The target is Exosporium protein C from Bacillales.

Target sequence: MATLVTGPIENNISGGSRPTQQVSIQIVNSDPTNTSTVLIQGYVLNRTRALYVLQSVSLNPGQVFSQMYFADLNGFEFVFTTSGTAANSTEVSVWGKSSSGQLVTAHRIVLHELTTTAT

Starting antibody Fv, numbered sequentially along each chain: VH: QVQLVQSGAEVRKPGASVTVSCKTSGYITVESMVVWVRQAPGQGLEWMGVIFLGPPSTYFAQKFKGRVTLTRDTSTSTVFMELSSLRSDDTAIYYCARPGSDDDEEYEGNALAFWGQGTLVTVSS VL: DIVMTQSPLSLPVTPGEAASISCRSSQSLLYSDGNNYLDWYLQKPGQSPQLLIYLASNRFTGVPHRFSGSGSGTEFTLKISRVEAEDVGVYYCMQSLLIPTFGQGTKVEIK

Predicted starting complex, target first:
């Protein structure tokens, strides 16, 4: 099990609108034989952190998952928890997209990998 | 002031389905949600799943996957929880709940400030 | 999932006595904003749960000051400075850092 986080992403209004309107999520299971599961958690960040996205996705060997999430928010964070036999072969990328669907280069999100062992 | 009013008690036989409604009020934002929690007789609280009222999405705890469907009717501000393939161990009080704060304008994480009155679902042969 | 462990599971008390309930999480509930995403609920006999404490230490509106929450990271405590008859019921902690999970509950009853 591995946890990948974007950390808090600032997205305040600039020039009349927020730069990122949607977040594009891409997930790939590159394991040749095993499955993985990814839990996607999205949070809005105002004074506190509140869940607004919760989705579980199962990926067969070689499978790709693509999803867009609403992100016209002053701040947001995404957390990805990968589990199953293919967890270490499952990769996630996150991009901000503008209202016109263009990639928001400043919101090409660098993910921090956190490995959590339950004790 | 959010209020949640649930439908009345239900009795079903094993293998049947049941639908519990939860009428909610209050302002809708992107993080607005209805959480479902159940409690078997003499047992603790069990988080079942969530439906978001803004951008649509649902999620269910693994033990209910494939048996629970959440839907909403925006014109009546009502959420519906359908549990299928009922078993006797599904006998429980089912609650809907929503997060919120003292003034509803300030979000305080996902603490469940508002709860419905509960709906008893009895599954017996 | 984050596992929440409460102790004790049963707590008989005499009215006017202080009470203390512990809640431990399998991983830290402290987020980088400085908040611990741990809430406390009371379910009185025959009633729906009601929120007592949010974000570890904040009393929800209308909650008597005899209730207080403390702790950080993985260890949390709910204290009742002087238990009253109306405080009987089952107390639950819940984490909301990830997918919410409840503790097993602590039944408080008058001796």
């Amino acid at each position: 099990m591995a946890t990948l986080v974007t950390g808090p992403i600032e997205n305040n209004i600039s020039g009349g609108s927020r730069p990122t309107q949607q977040v594009s999520i891409q997930i790939v299971n590159s394991d040749p034989t095993n499955t993985s599961t990814v839990l996607i958690q999205g949070y809005v960040l105002n004074r506190t952190r509140a869940l607004y996205v919760l989705q579980s996705v199962s990926l067969n060997p070689g499978q790709v998952f693509s999803q867009m999430y609403f992100a016209d928010l002053n701040g947001f964070e995404f957390v990805f928890t990968t589990s199953g036999t293919a967890a270490n072969s499952t990769e996630v990328s996150v991009w901000g997209k503008s209202s016109s669907g263009q990639l928001v280069t400043a919101h090409r999100i660098v993910l921090h990998e956190l490995t959590t062992t339950a004790t | 002031q959010v209020q949640l009013v649930q439908s009345g008690a239900e009795v079903r036989k094993p293998g049947a389905s049941v639908t519990v409604s939860c009428k909610t009020s209050g302002y809708i934002t992107v993080e607005s949600m209805v959480v479902w929690v159940r409690q078997a007789p003499g047992q603790g609280l069990e988080w079942m799943g969530v439906i978001f009222l803004g951008p649509p999405s649902t999620y269910f705890a693994q033990k209910f996957k494939g048996r629970v469907t959440l839907t909403r009717d925006t014109s009546t501000s009502t959420v519906f929880m359908e549990l299928s393939s009922l078993r006797s161990d599904d006998t429980a009080i089912y609650y809907c709940a929503r997060p919120g704060s003292d003034d509803d304008e300030e979000y305080e994480g996902n603490a469940l400030a508002f709860w419905g009155q509960g709906t008893l679902v009895t599954v017996s042969s | 999932d984050i596992v929440m462990t409460q102790s004790p599971l049963s707590l008989p008390v005499t009215p006017g006595e202080a009470a203390s309930i512990s809640c431990r999480s399998s991983q830290s509930l402290l987020y980088s904003d400085g908040n611990n995403y741990l809430d406390w609920y009371l379910q009185k006999p025959g009633q729906s749960p009601q929120l007592l404490i949010y974000l570890a230490s904040n009393r929800f509106t209308g909650v008597p000051h005899r209730f207080s929450g403390s702790g950080s990271g993985t260890e949390f405590t709910l204290k009742i400075s002087r238990v009253e008859a109306e405080d009987v019921g089952v107390y639950y902690c819940m984490q909301s850092l990830l997918i919410p999970t409840f503790g097993q509950g602590t039944k408080v009853e008058i001796k």

All structures and outcomes here are computed rather than measured, with each effect judged by comparing predicted interfaces.

What does heavy-chain G109Q do? Gly109, in CDR-H3, hydrogen-bonds through its backbone to the target's Thr48. The variant is predicted to bind more weakly and is dropped. Its placement on the target is uncertain, but the loop may need glycine's small size or flexibility here.

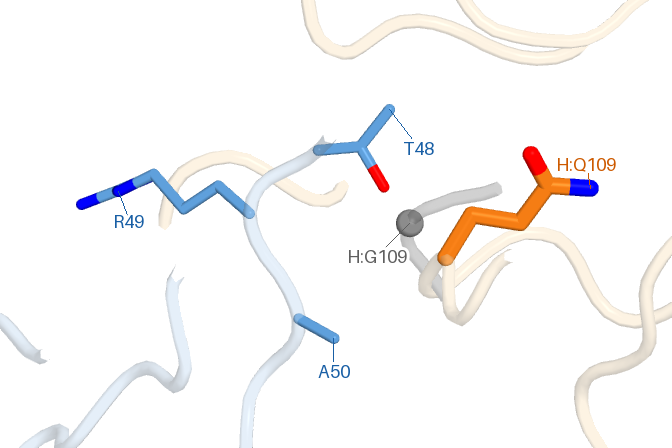
Heavy-chain G109Q beside target Thr48, Arg49 and Ala50, with the old side chain in gray, the new in orange and target residues in blue. In every panel, a dashed line is a polar contact in that particular model; some don't hold up in repeat predictions, and the text doesn't count them.

How do heavy-chain F52L and Y59R fare together? In CDR-H2, Phe52 lies against the target strand from Leu51 to Leu54, and Tyr59 against target Leu39, Leu54 and Ser56. The modelled interaction gets weaker, and no reliable binding arrangement emerges. Two rings leave a largely hydrophobic surface at once, so either loss could be responsible.

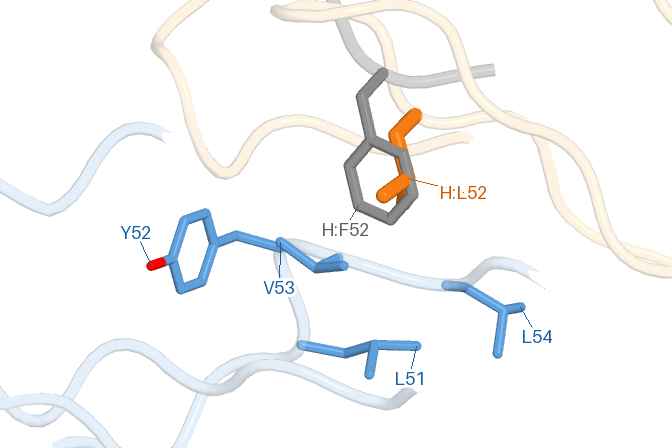
Heavy-chain F52L with target Leu51, Tyr52, Val53 and Leu54.

What about heavy-chain G100P with light-chain I99V? Gly100 has no consistent target contact, while Ile99, in CDR-L3, rests on target Leu39. The ranking hardly moves, so the starting design remains the current lead. Pro100 also lacks a lasting contact, and the shorter Val99 only grazes target Leu39, Gln41 and Leu54. Both replacements seem tolerated, though their effects could cancel.

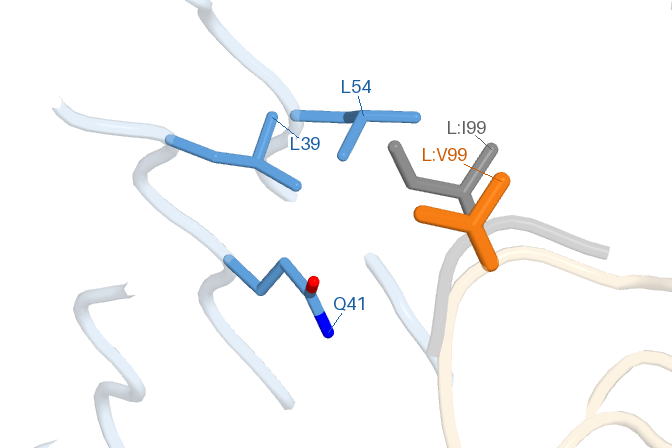
Light-chain I99V with target Leu39, Gln41 and Leu54.

What happens with heavy-chain Y59H alone? This exchanges the ring covering target Leu39, Leu54 and Ser56 for another aromatic one. The variant ranks worse and cannot be placed with confidence. Histidine is smaller and more polar than tyrosine, and probably covers the leucines less well.

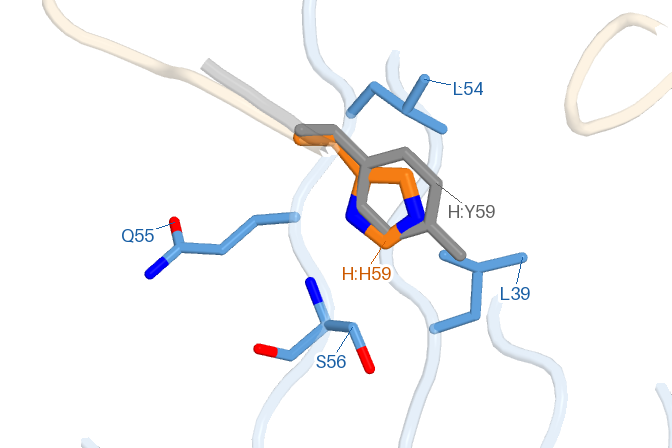
Heavy-chain Y59H with target Leu39, Leu54, Gln55 and Ser56.

How does heavy-chain Y59R behave alongside heavy-chain Y107Q? Tyr59 sits on the same leucine patch, and Tyr107, in CDR-H3, makes a backbone hydrogen bond to target Thr48. Predicted binding weakens, with no dependable structure to inspect. Glutamine could in principle keep a backbone bond, which casts suspicion on the charged arginine, but the effects are not separated.

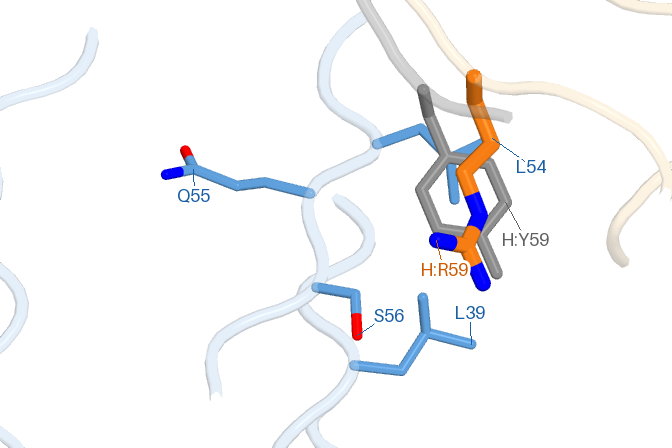
Heavy-chain Y59R with target Leu39, Leu54, Gln55 and Ser56.

And heavy-chain Y59R with heavy-chain E108S? Unlike the well-packed Tyr59, Glu108 only brushes the target, at Thr48. This pair ranks worse, again without a settled position. Arg59 has now lost with three different partners, which suggests that it is a poor substitute for tyrosine's broad ring.

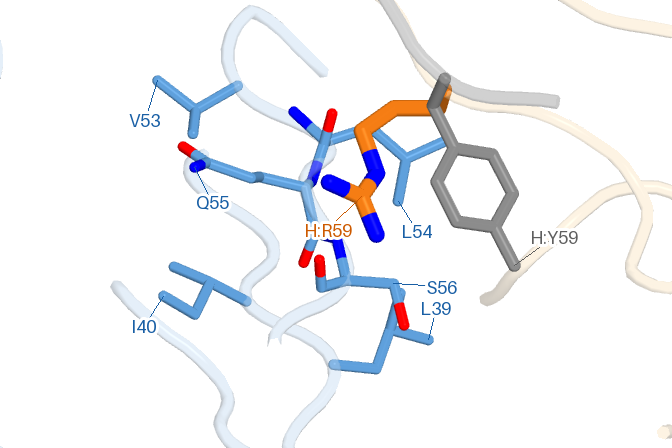
Heavy-chain Y59R, laid onto the earlier design's pose, with target Leu39, Ile40 and Val53 to Ser56.

What does heavy-chain P99T change? Pro99, at the base of CDR-H3, makes no regular contact with the target. The variant is predicted to bind more tightly and becomes the current lead. Thr99 makes no regular contact either, but heavy-chain Val30 now reaches target Val44. Removing proline's backbone constraint may let the loops settle differently, although the contacts do not establish this.

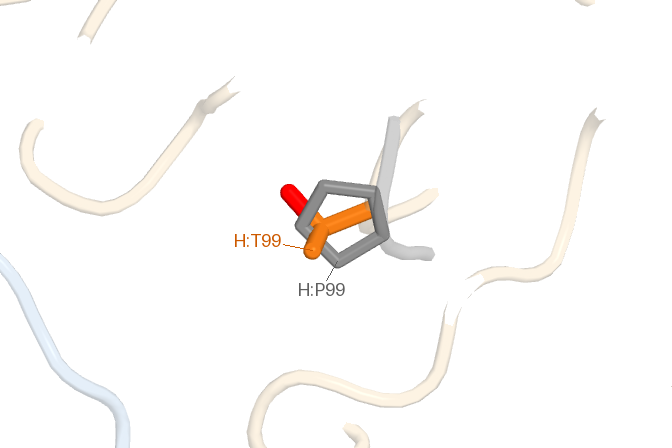
Heavy-chain P99T, with no target residue close enough to draw.

How does the current lead respond to heavy-chain G100A plus light-chain S32R? Gly100 has no stable partner on the target, and Ser32, in CDR-L1, just skims target Pro8. The modelled interaction gets much weaker, so the pair is set aside. With the complex poorly defined, the contacts offer no explanation, and neither replacement can be singled out.

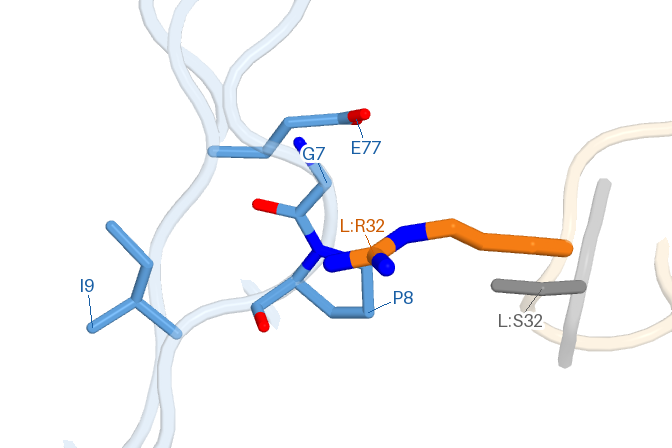
Light-chain S32R, laid onto the earlier design's pose, with target Gly7, Pro8, Ile9 and Glu77.

What comes of light-chain S96T? Ser96, in CDR-L3, has no persistent target contact. The variant ranks about level with the current lead and is not kept. Thr96 lightly touches target Tyr43, while the backbone bond from heavy-chain Gly109 to target Thr48 disappears. The extra methyl group seems to bring no net benefit.

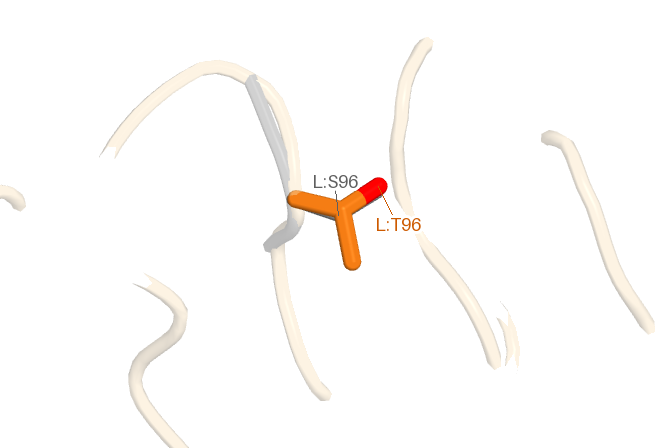
Light-chain S96T, with no target residue close enough to draw.

What if light-chain S32R comes with light-chain Y37E? Ser32 is at the edge of target Pro8, while Tyr37 leans on target Arg49 and hydrogen-bonds to its backbone. This variant is predicted to bind much more tightly and takes over as the current lead. Arg32 forms a salt bridge with target Glu77 and lies against target Val5, and Glu37 forms another with target Arg49.

The antibody also shifts. Light-chain Tyr31 gains a hydrogen bond to target Arg49, heavy-chain Tyr107 settles against target Thr48, and heavy-chain Tyr59 trades target Leu39 for Gln55. Heavy-chain Val30 loses target Val44, and heavy-chain Gly109 loses its bond to target Thr48. Matching two opposite charges plausibly drives the gain, but the credit belongs to the pair, especially as S32R did badly with a different partner.

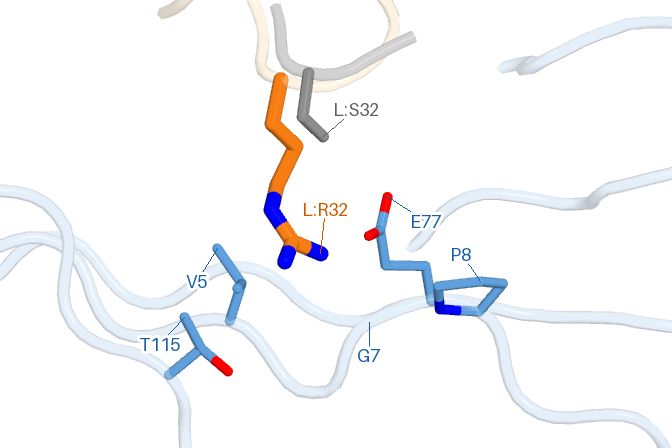
Light-chain S32R, with the old binder laid onto the new pose, beside target Val5, Gly7, Pro8, Glu77 and Thr115.

What is the effect of light-chain I99M? Ile99 still makes its hydrophobic contact with target Leu39. The variant ranks far worse, and its position on the target becomes unclear. Methionine is also hydrophobic, but longer and unbranched. Since valine was tolerated earlier, this spot may call for a compact, branched side chain.

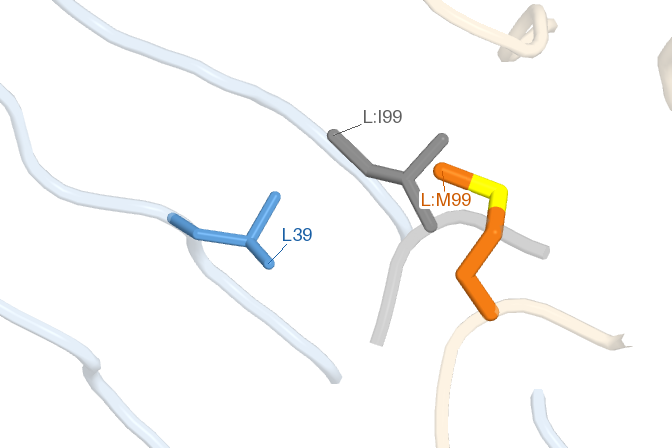
Light-chain I99M with target Leu39.

How does light-chain I99V do with heavy-chain D102S? Ile99 contacts target Leu39, whereas Asp102, in CDR-H3, has no steady hold on the target. The modelled interaction gets stronger, and both replacements join the current lead. Val99 keeps the contact with Leu39, and Ser102 comes into light contact with target Asn46, Arg47 and Thr48. A small, neutral residue may let this acidic loop approach more closely, though neither replacement is tested alone.

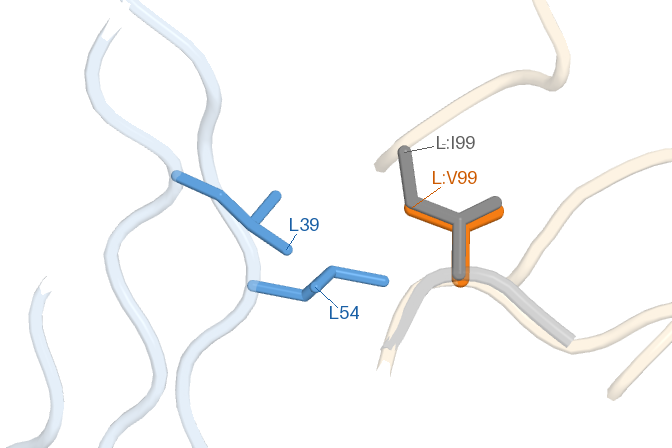
Light-chain I99V with target Leu39 and Leu54.

What does heavy-chain S101T do next door? Ser101 has no sustained contact with the target. Predicted binding is essentially unchanged, and the current lead stays. Thr101 finds no partner of its own. Heavy-chain Ser102 gains a hydrogen bond to target Asn46, a reminder that a new bond need not improve a design.

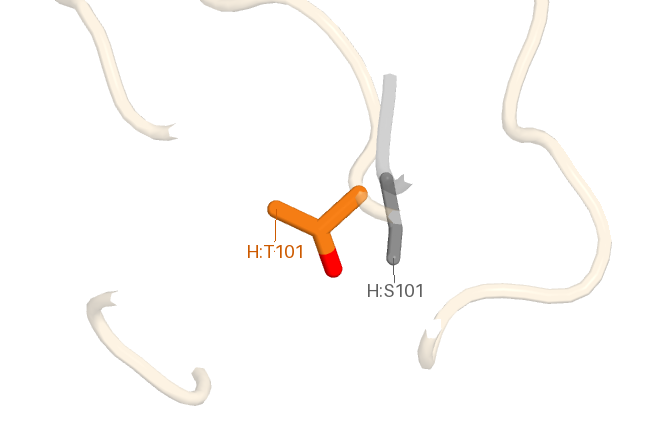
Heavy-chain S101T, with no target residue close enough to draw.

How much does the added hydroxyl of heavy-chain F52Y matter? Phe52 spans target Leu51, Tyr52, Val53 and Leu54. The variant is predicted to bind far more weakly, and no trustworthy arrangement is found. The hydroxyl may crowd the site or be buried without a partner. Together with the earlier loss involving leucine, this suggests a close fit to phenylalanine.

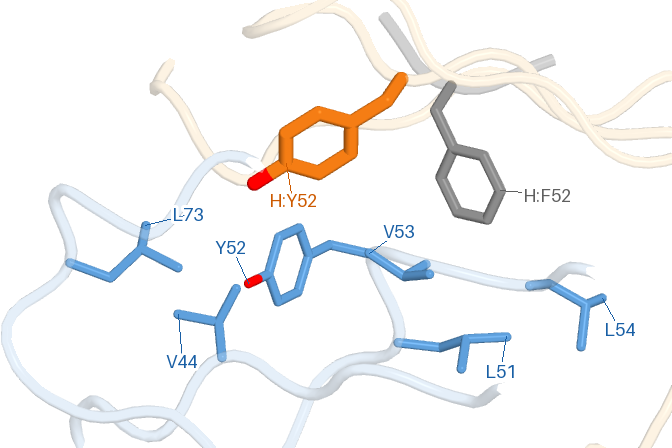
Heavy-chain F52Y with target Val44, Leu51 to Leu54 and Leu73.

What happens with heavy-chain Y59T and Y107L? Tyr59 now covers target Leu54, Gln55 and Ser56, and Tyr107 rests against target Thr48. The pair ranks much worse and is discarded. Thr59 still contacts Leu54 and hydrogen-bonds to its backbone, but covers less of the strand, while Leu107 only skims target Thr48 and Ala50. Light-chain Asp33 gains a salt bridge to target Arg49, but light-chain Tyr31 loses its hydrogen bond to that residue and its packing against target Glu77. The new polar contacts apparently cannot make up for these losses.

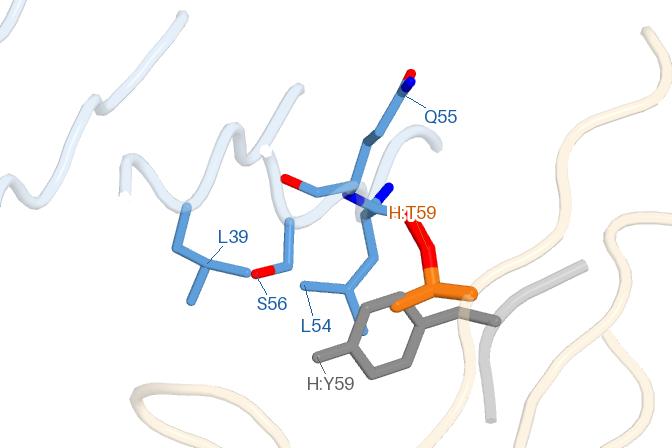
Heavy-chain Y59T with target Leu39, Leu54, Gln55 and Ser56.

What about heavy-chain N110M with light-chain Y31L? Asn110 hydrogen-bonds to the backbone of target Leu51. Tyr31 hydrogen-bonds to target Arg49 and Glu77, and nestles against both and target Val79. The modelled interaction gets far weaker, leaving the complex ill-defined. Neither new side chain can reproduce those hydrogen bonds, a likely cause, though their shares are unknown.

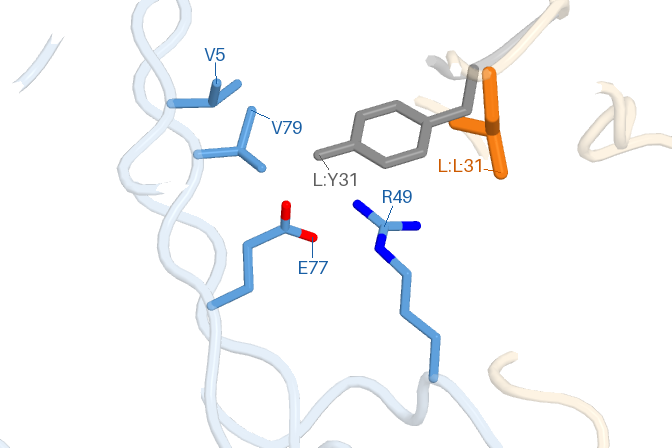
Light-chain Y31L, laid onto the earlier design's pose, with target Val5, Arg49, Glu77 and Val79.

The best design overall carries heavy-chain P99T and D102S with light-chain S32R, Y37E and I99V. It ranks far better than the start, and its interface is predicted with confidence.

Final sequence: VH: QVQLVQSGAEVRKPGASVTVSCKTSGYITVESMVVWVRQAPGQGLEWMGVIFLGPPSTYFAQKFKGRVTLTRDTSTSTVFMELSSLRSDDTAIYYCARTGSSDDEEYEGNALAFWGQGTLVTVSS VL: DIVMTQSPLSLPVTPGEAASISCRSSQSLLYRDGNNELDWYLQKPGQSPQLLIYLASNRFTGVPHRFSGSGSGTEFTLKISRVEAEDVGVYYCMQSLLVPTFGQGTKVEIK

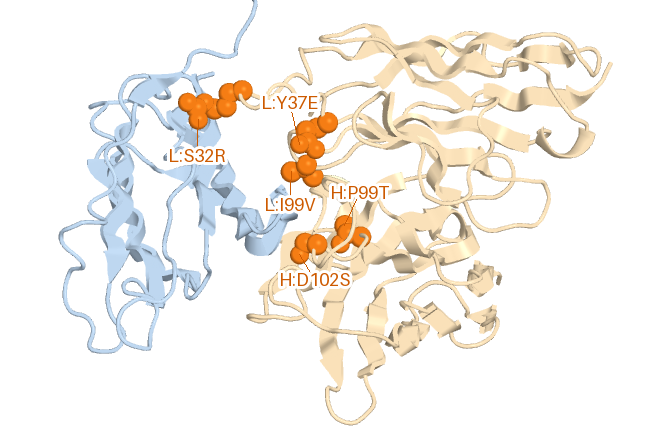
The whole final complex, with the target in pale blue, the binder in pale orange and side chains that differ from the start as orange spheres.

The predictions favor a binder that covers the target's hydrophobic strands and complements its charges. Along target Leu51 to Ser56, that means phenylalanine at heavy-chain 52 and tyrosine at heavy-chain 59. Target Leu39 suits a compact valine or isoleucine at light-chain 99, assisted by light-chain Leu98, while heavy-chain Val30 and Pro55 meet target Phe70. For target Glu77 and Arg49, the favored combination is light-chain Arg32 and Glu37, with light-chain Tyr31 bonding to both target residues.

In heavy-chain CDR-H3, the predictions favor threonine over proline at 99 and, alongside light-chain Val99, serine at 102. They support keeping Gly109 and, less certainly, Tyr107 and Asn110. They argue against a hydroxyl on heavy-chain Phe52, smaller or charged substitutes for heavy-chain Tyr59, methionine at light-chain 99, and exchanging the hydrogen-bonding side chains of heavy-chain Asn110 and light-chain Tyr31 together for purely hydrophobic ones.